# Reading substitutions in a minibinder against a peptidyl-prolyl cis-trans isomerase

The target is a peptidyl-prolyl cis-trans isomerase.

Target sequence: MLLESKDAGVNNTQVHIFSMANPKVYFDMTIGGQPAGRIVMELFADTTPRTAENFRALCTGEKGKGRSGKPLHYKGSTFHRVIPGFMCQGGDFTAGNGTGGESIYGSKFADENFIKKHTGPGILSMANAGPGTNGSQFFVCTAKTEWLNGKHVVFGKVVEGLDVVKAIEKFGPENPRNHGRRILVSSSRNKMPRNLGLVGRRLRRDPPFRTPPLAPAR

Starting minibinder: MEKTKEEIKEEIRRLARIKRQLYRELREAEDDEERIRALAKLIFPLSSEIIKLMEEGGITNYDEFMEDEE

The two are predicted to dock like this:
């Protein structure tokens, strides 16, 4: 006897309304001091919760200073390594050159799983120096990189601003035409989910207890 | 105990030169996707190898070995 729920649409809708969707975060980018646009990323908290949480918290800076004494925050970091046709790498907010970075859990943490694959442009994956050496460095793929499957933890994807990633790819620090231009994360933050009720409401435009003409109902 | 710090630095310089050459070849590959993939596979581990050597030698000044492409 096969028992399948005919309420898949209703259950899916109810679950979506009452559960948090995967978090979204963003970078605002500059190249050589000039605004280059925003990259919005979905983090796969449903599949790689520890890895997604690390990236999310490093986008907000909420954990304060790390063991290095530097902020655990992607704001102010750069994309220090670009391999055109392959990926853009960043997230080294301690050394700035690929030798540093730090996770919110300590200097390094384990490979959580390899469930998500390097399927094409826009995939977010953790940089490392071998098994179990995840810190804060990450890369954004600009191509399918399936040979990295099982070696790097995929934890998210770009959902807006792939054109900004392509601009970064074009002017990477190893490109002679870069001329020393920094590819800078000028801000990084959570992007709050839409339609979770009170977001965007203007209910507090007037204080109800301080407006004398027609005192609001209580 | 195995290699001196200076021997490690020289190996880092050698790898950096190879990396620079591979990036030049990558720029020359244009839209040759097969060649681009092959070059990316060679370039990607070089930074990790350089970092590993820096850790072995207690070297912290990575920029000493970085060169702009010409």
């Amino acid at each position: 006897m096969l028992l399948e729920s005919k309420d898949a649409g209703v259950n899916n809708t109810q679950v979506h309304i009452f559960s948090m969707a995967n978090p979204k975060v963003y970078f605002d980018m500059t190249i050589g001091g000039q605004p280059a646009g925003r990259i919005v990323m979905e983090l796969f908290a449903d599949t790689t919760p520890r890895t997604a949480e690390n990236f999310r918290a490093l986008c907000t800076g909420e954990k304060g200073k790390g063991r290095s004494g530097k902020p655990l925050h992607y704001k102010g970091s750069t994309f220090h390594r670009v391999i055109p046709g392959f990926m853009c790498q960043g997230g080294d907010f301690t050394a700035g050159n690929g030798t540093g970075g730090e996770s919110i859990y300590g200097s390094k943490f384990a490979d959580e799983n390899f469930i998500k694959k390097h399927t094409g442009p826009g995939i977010l994956s953790m940089a490392n120096a071998g098994p179990g050496t995840n810190g804060s460095q990450f890369f954004v793929c600009t191509a399918k990189t399936e040979w990295l499957n099982g070696k790097h933890v995929v934890f998210g994807k770009v959902v807006e601003g792939l054109d900004v990633v392509k601009a970064i790819e074009k002017f990477g620090p190893e490109n002679p035409r870069n001329h020393g231009r920094r590819i800078l994360v000028s801000s990084s933050r959570n992007k709050m989910p839409r339609n979770l009720g009170l977001v965007g409401r203007r209910l507090r435009r007037d204080p109800p207890f301080r407006t004398p003409p027609l005192a609001p109902a209580r | 105990m195995e290699k001196t710090k200076e021997e490690i630095k020289e190996e880092i310089r050698r790898l950096a030169r190879i990396k620079r050459q591979l990036y030049r070849e990558l720029r020359e590959a244009e839209d040759d996707e097969e060649r681009i993939r092959a070059l990316a596979k060679l370039i990607f581990p070089l930074s990790s190898e350089i970092i590993k050597l820096m850790e072995e030698g207690g070297i912290t000044n990575y920029d000493e070995f970085m060169e702009d492409e010409e």

All structures and effects on binding here are computed predictions, not measurements.

## Design 1: p.Tyr23Gly

If the binder takes on p.Tyr23Gly, its engagement with the target will likely be severely impaired. In the starting design, Tyr23 on helix 1 hydrogen-bonds to the backbone of target Val82 and lies against target Ile83 and Glu174. Glycine offers neither ring nor hydroxyl and tends to loosen helices, which may be why the variant cannot be placed reliably.

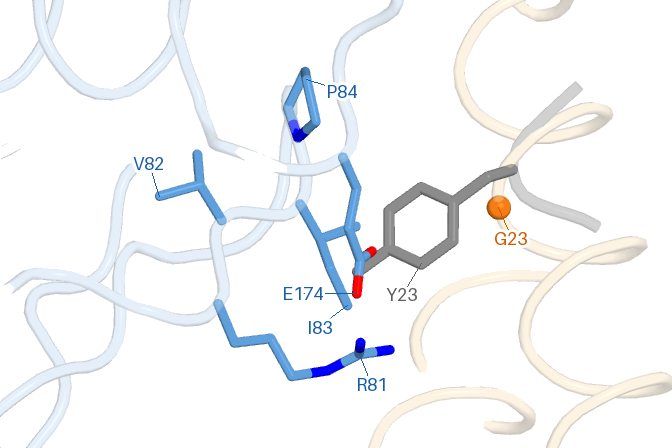
The p.Tyr23Gly site, with the old side chain in gray, the new residue in orange and target residues, including Val82, Ile83 and Glu174, in blue. Dashes in these pictures mark polar contacts in a single prediction; the text counts only contacts that most of the models share.

## Design 2: p.Ile36Met + p.Phe44Leu

In the p.Ile36Met + p.Phe44Leu variant, predicted recognition of the target is far poorer than in the running best. Both positions are on helix 2. Ile36 touches target Gly85, while Phe44 sits in a pocket lined by target Arg81, Ile83, Phe86, Met87, Leu148 and His152. No dependable pose emerges. Leucine may underfill that pocket, but the methionine could also contribute.

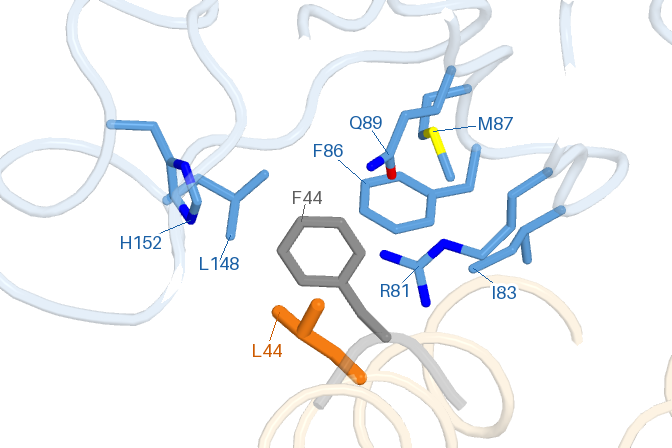
The p.Phe44Leu substitution, laid onto the earlier pose, among target residues including Phe86, Met87, Leu148 and His152.

## Design 3: p.Leu26Tyr

Modelled binding by the p.Leu26Tyr variant trails that of the running best by a wide margin. Leu26, on helix 1, makes nonpolar contact with target Ile83 and Pro84. With tyrosine the binding mode becomes uncertain, suggesting that this spot cannot accommodate a larger ring with a polar tip.

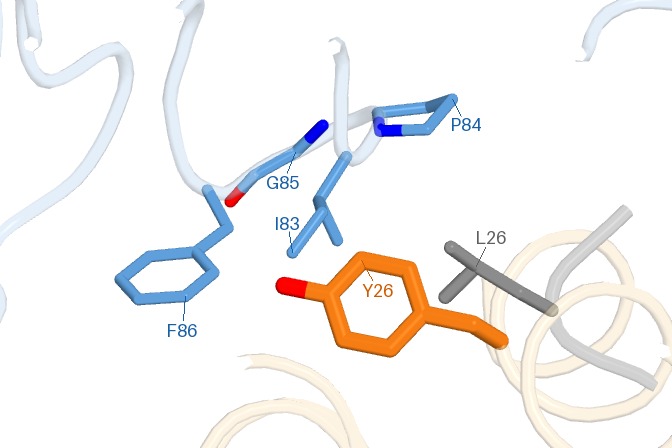
The p.Leu26Tyr substitution beside target Ile83, Pro84, Gly85 and Phe86.

## Design 4: p.Phe44Lys + p.Ser48Arg

With p.Phe44Lys + p.Ser48Arg in place, the binder is predicted to underperform the running best badly. Ser48, on helix 2, only grazes target Asn128, so suspicion falls on replacing the pocket-filling Phe44 with a positive charge near target Arg81. That remains an inference, since the substitutions come together and yield no trustworthy pose.

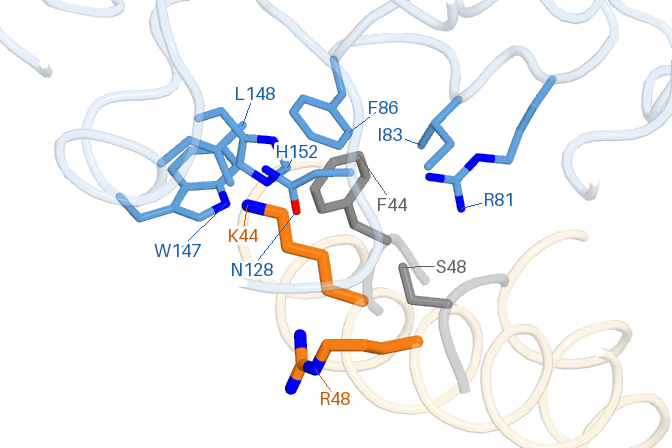
The p.Phe44Lys + p.Ser48Arg variant, laid onto the earlier pose, near target Arg81, Phe86, Asn128 and His152.

## Design 5: p.Tyr62Phe + p.Glu69Asn

If the binder takes on p.Tyr62Phe + p.Glu69Asn, its engagement will likely be about the same. Tyr62, on helix 3, rests against target Asn97 and Thr99, whereas phenylalanine just brushes Asn97. Binder position 69, in the tail, has no consistent contact either way. The tyrosine hydroxyl looks dispensable, but the running best stands.

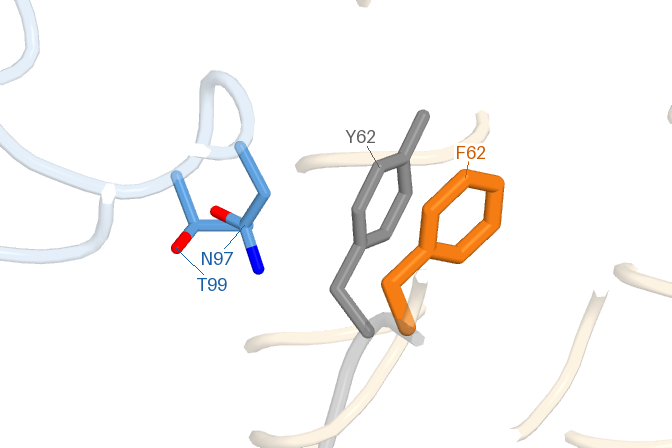
The p.Tyr62Phe substitution next to target Asn97 and Thr99.

## Design 6: p.Arg27Tyr

In the p.Arg27Tyr variant, predicted recognition is improved over the running best. Arg27, on helix 1, contacts only target Pro176. Tyrosine keeps that contact and adds target Pro84 and Asn175. Aromatic rings often sit well against prolines, which plausibly explains the gain. This becomes the running best.

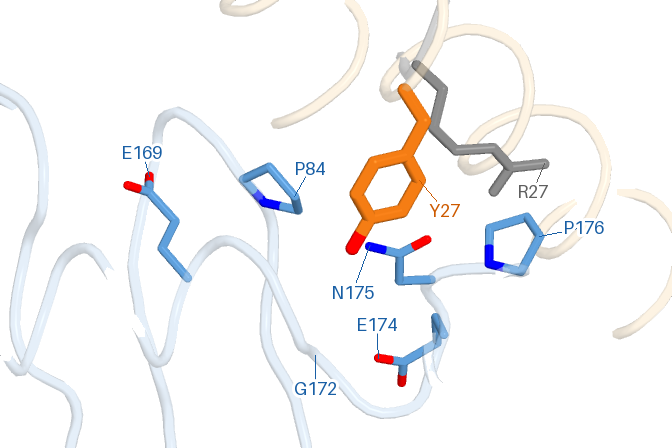
The p.Arg27Tyr substitution near target Pro84, Asn175 and Pro176.

## Design 7: p.Lys19Arg + p.Ser47Asp

Modelled binding by the p.Lys19Arg + p.Ser47Asp variant far surpasses that of the running best. On helix 1, Lys19 scarcely reaches target Glu174, but arginine forms a salt bridge with it. On helix 2, the hydrogen bond from Ser47 to target Arg81 gives way to an aspartate salt bridge. Binder Asp63 also gains a hydrogen bond to target Asn97, while Phe44 loses some contact with Arg81.

Better charge pairing probably drives the gain, though neither substitution can be credited alone. Both join Tyr27 in the new running best.

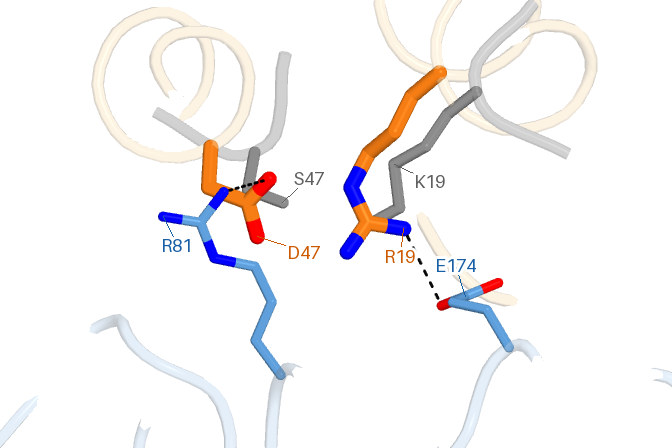
The p.Lys19Arg + p.Ser47Asp substitutions with target Glu174 and Arg81.

## Design 8: p.Arg37Glu + p.Ser48Ala

With p.Arg37Glu + p.Ser48Ala in place, the binder is expected to underperform the running best. Arg37, on helix 2, forms a salt bridge with target Glu146, hydrogen-bonds to the backbone of target Lys144 and leans on target Trp147. Glutamate keeps only a glancing touch with Trp147. Binder position 48 is marginal before and after, so the charge reversal is the likelier cause.

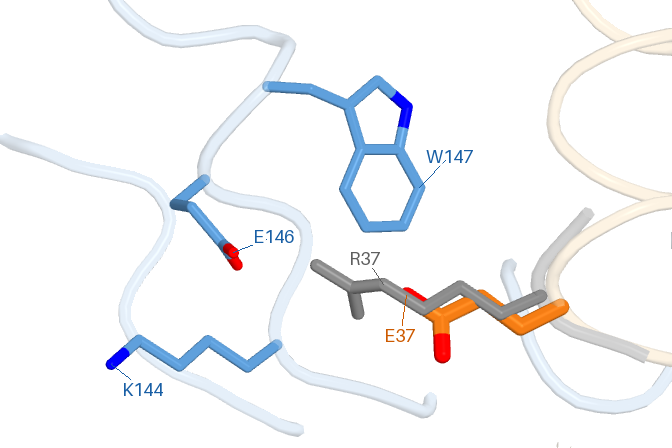
The p.Arg37Glu substitution beside target Lys144, Glu146 and Trp147.

## Design 9: p.Tyr23Glu + p.Ala40Ser

If the binder takes on p.Tyr23Glu + p.Ala40Ser, its engagement will likely be greatly impaired. Glu23 loses the tyrosine's contacts with target Val82 and Ile83 and brings a negative charge close to target Glu174. On helix 2, Ser40 touches target Phe86 as alanine does. Binder Leu26 and Phe44 also lose contacts, hinting at a wider disturbance.

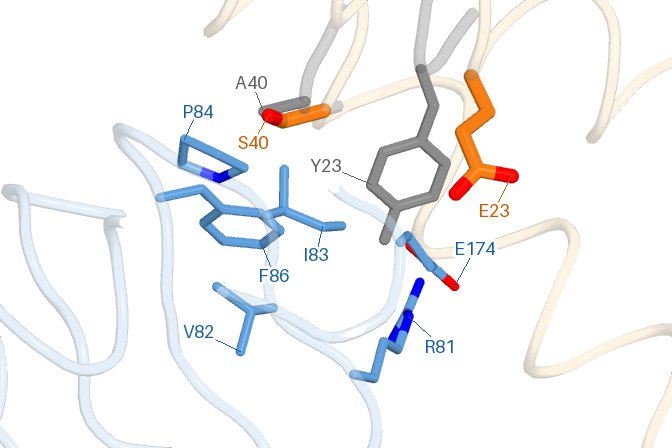
The p.Tyr23Glu + p.Ala40Ser substitutions near target Val82, Ile83, Phe86 and Glu174.

## Design 10: p.Tyr23Glu + p.Leu42Glu

In the p.Tyr23Glu + p.Leu42Glu variant, predicted recognition is much poorer than in the running best. Binder position 42, on helix 2, makes no lasting target contact as either residue. Glu23 again gives up the bond to target Val82 and crowds the like-charged target Glu174. New contacts from binder Phe44, Ile51 and Met54 apparently do not compensate.

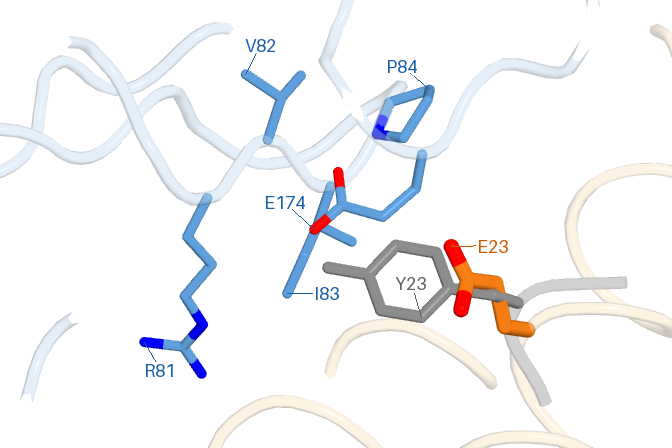
The p.Tyr23Glu substitution with target Val82, Ile83 and Glu174.

## Design 11: p.Arg37Met + p.Lys41Tyr

Modelled binding by the p.Arg37Met + p.Lys41Tyr variant falls far behind that of the running best. Arg37 and Lys41, a turn apart on helix 2, both contact target Trp147. The variant docks differently, with Met37 skimming target Ala129 and Tyr41 meeting target Asn128, Gly130, Pro131 and Lys151. Losing the arginine's polar bonds may free the binder to shift, though the tyrosine could share responsibility.

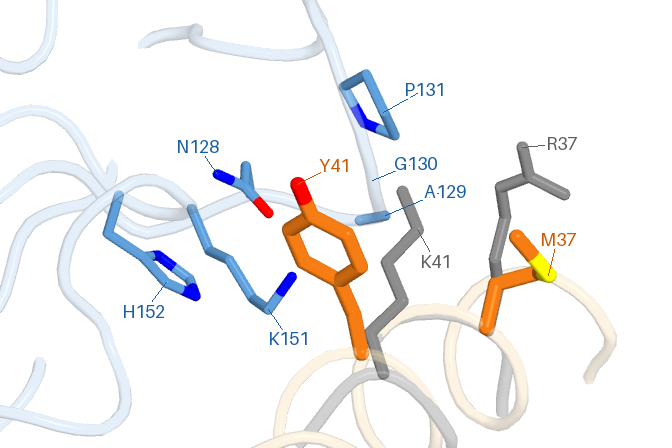
The p.Arg37Met + p.Lys41Tyr substitutions, with the old binder laid onto the new pose, near target Asn128, Ala129, Pro131 and Lys151.

## Design 12: p.Glu30Lys

With p.Glu30Lys in place, the binder is predicted to roughly match the running best. This binder loop position has no persistent target contact with either charge, which probably explains the indifference. The substitution is not kept.

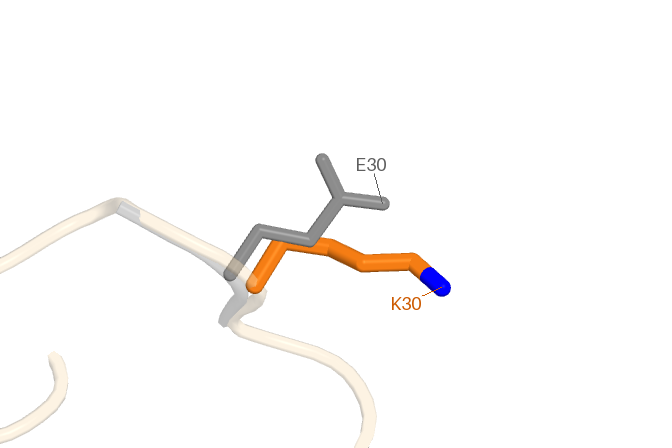
The p.Glu30Lys substitution, with no target residue close enough to draw.

## Design 13: p.Met66Val

If the binder takes on p.Met66Val, its engagement will likely be impaired. Neither side chain at this helix 3 position touches the target consistently, so direct contacts do not explain the result. Binder Asp63 does lose its hydrogen bond to target Asn97, perhaps because the beta-branched valine unsettles the helix.

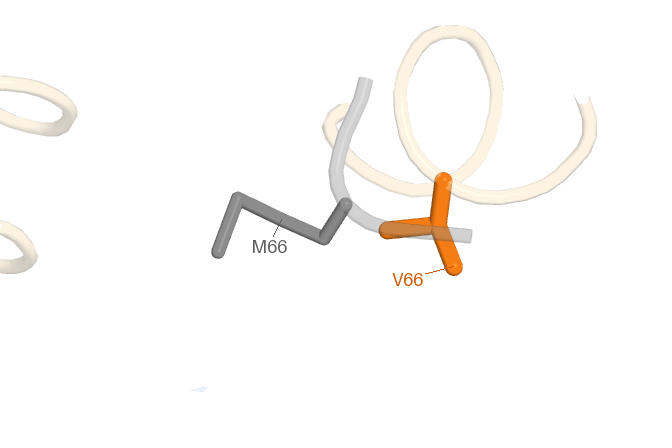
The p.Met66Val substitution, with no target residue near enough to show.

## Design 14: p.Tyr27Trp + p.Ala40Leu

In the p.Tyr27Trp + p.Ala40Leu variant, predicted recognition is far poorer than in the running best. In the running best, Tyr27 contacts target Pro84, Glu174, Asn175 and Pro176 and hydrogen-bonds to the Asn175 backbone, while Ala40 sits against target Phe86. Enlarging both leaves no convincing pose. Either residue could be too bulky, and tryptophan also lacks the hydroxyl.

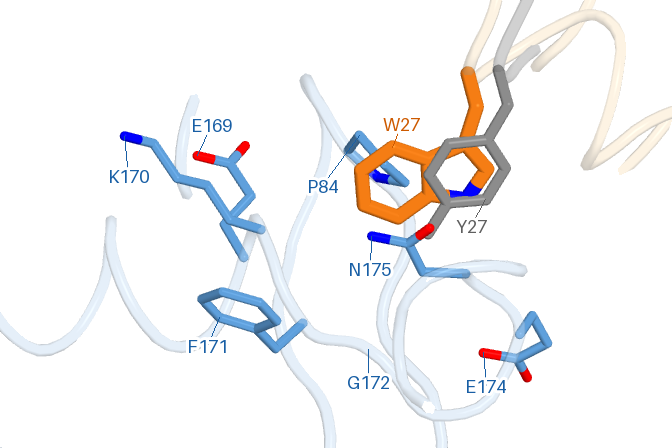
The p.Tyr27Trp substitution near target Pro84, Glu174 and Asn175.

## Design 15: p.Asp47Ser + p.Asp63Arg

Modelled binding by the p.Asp47Ser + p.Asp63Arg variant lags far behind that of the running best. Ser47 still touches target Arg81 but cannot form the salt bridge. On helix 3, Arg63 loses the aspartate's hydrogen bond to target Asn97 and finds no regular partner. Both losses may matter, and this pairing cannot separate them.

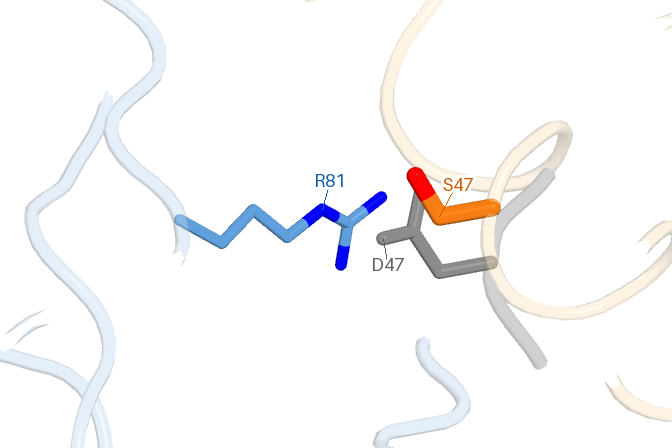
The p.Asp47Ser substitution facing target Arg81.

## Design 16: p.Tyr23Glu

With p.Tyr23Glu alone in place, the binder is predicted to underperform the running best by a large margin. The tyrosine's contacts with target Val82 and Ile83 disappear, and the carboxylate sits close to target Glu174. This substitution therefore suffices for a drop like those in designs 9 and 10. Since glycine also fares badly, losing the tyrosine probably matters apart from any repulsion.

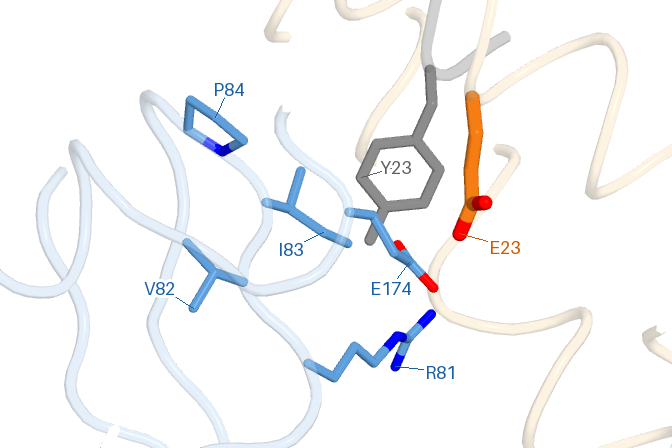
The p.Tyr23Glu substitution near target Val82, Ile83 and Glu174.

## Design 17: p.Ala40Ser + p.Lys41Tyr

If the binder takes on p.Ala40Ser + p.Lys41Tyr, its engagement will likely be impaired. Ser40 keeps the contact with target Phe86 and adds a hydrogen bond to the backbone of target Pro84, while Tyr41 takes over the lysine's contact with target Trp147. However, binder Arg37 loses its bonds to target Lys144 and Glu146, which may outweigh the new one.

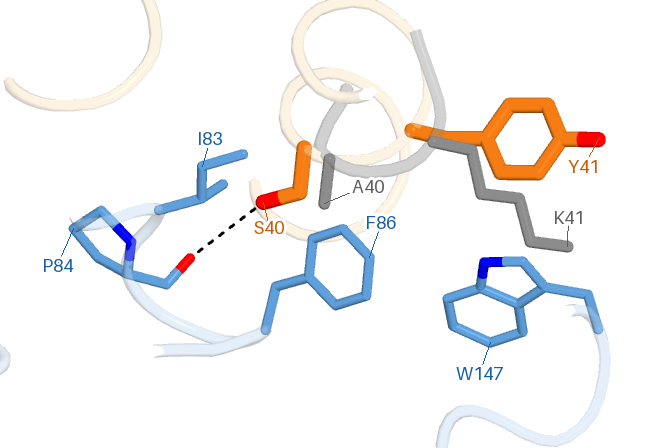
The p.Ala40Ser + p.Lys41Tyr substitutions with target Pro84, Phe86 and Trp147.

## What the predictions favor

The best overall is design 7, carrying p.Lys19Arg + p.Arg27Tyr + p.Ser47Asp. Its interface is modelled with confidence, and its predicted binding is far better than that of the start.

Final sequence: MEKTKEEIKEEIRRLARIRRQLYRELYEAEDDEERIRALAKLIFPLDSEIIKLMEEGGITNYDEFMEDEE

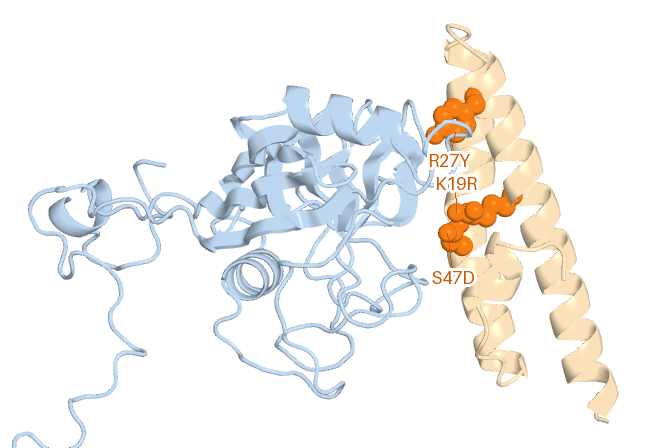
The final complex, with the target in pale blue, the binder in pale orange and the side chains that differ from the start as orange spheres.

The predictions favor a nonpolar center around target Ile83, Pro84 and Phe86. On the binder, that means phenylalanine in the pocket at 44, leucine at 26 and probably a small residue at 40. Tyrosines at 23 and 27 supply both ring contacts and hydrogen bonds to the target backbone.

Around that center, the favored designs match charges: binder Arg19 with target Glu174, Asp47 with target Arg81, and Arg37 with target Glu146. Binder Asp63 adds a hydrogen bond to target Asn97.

The models argue against glycine or glutamate at binder position 23, tyrosine at 26, and combinations that replace Phe44 or break those salt bridges. Positions away from the target need care too, since lysine at 30 is tolerated but valine at 66 is predicted to weaken binding.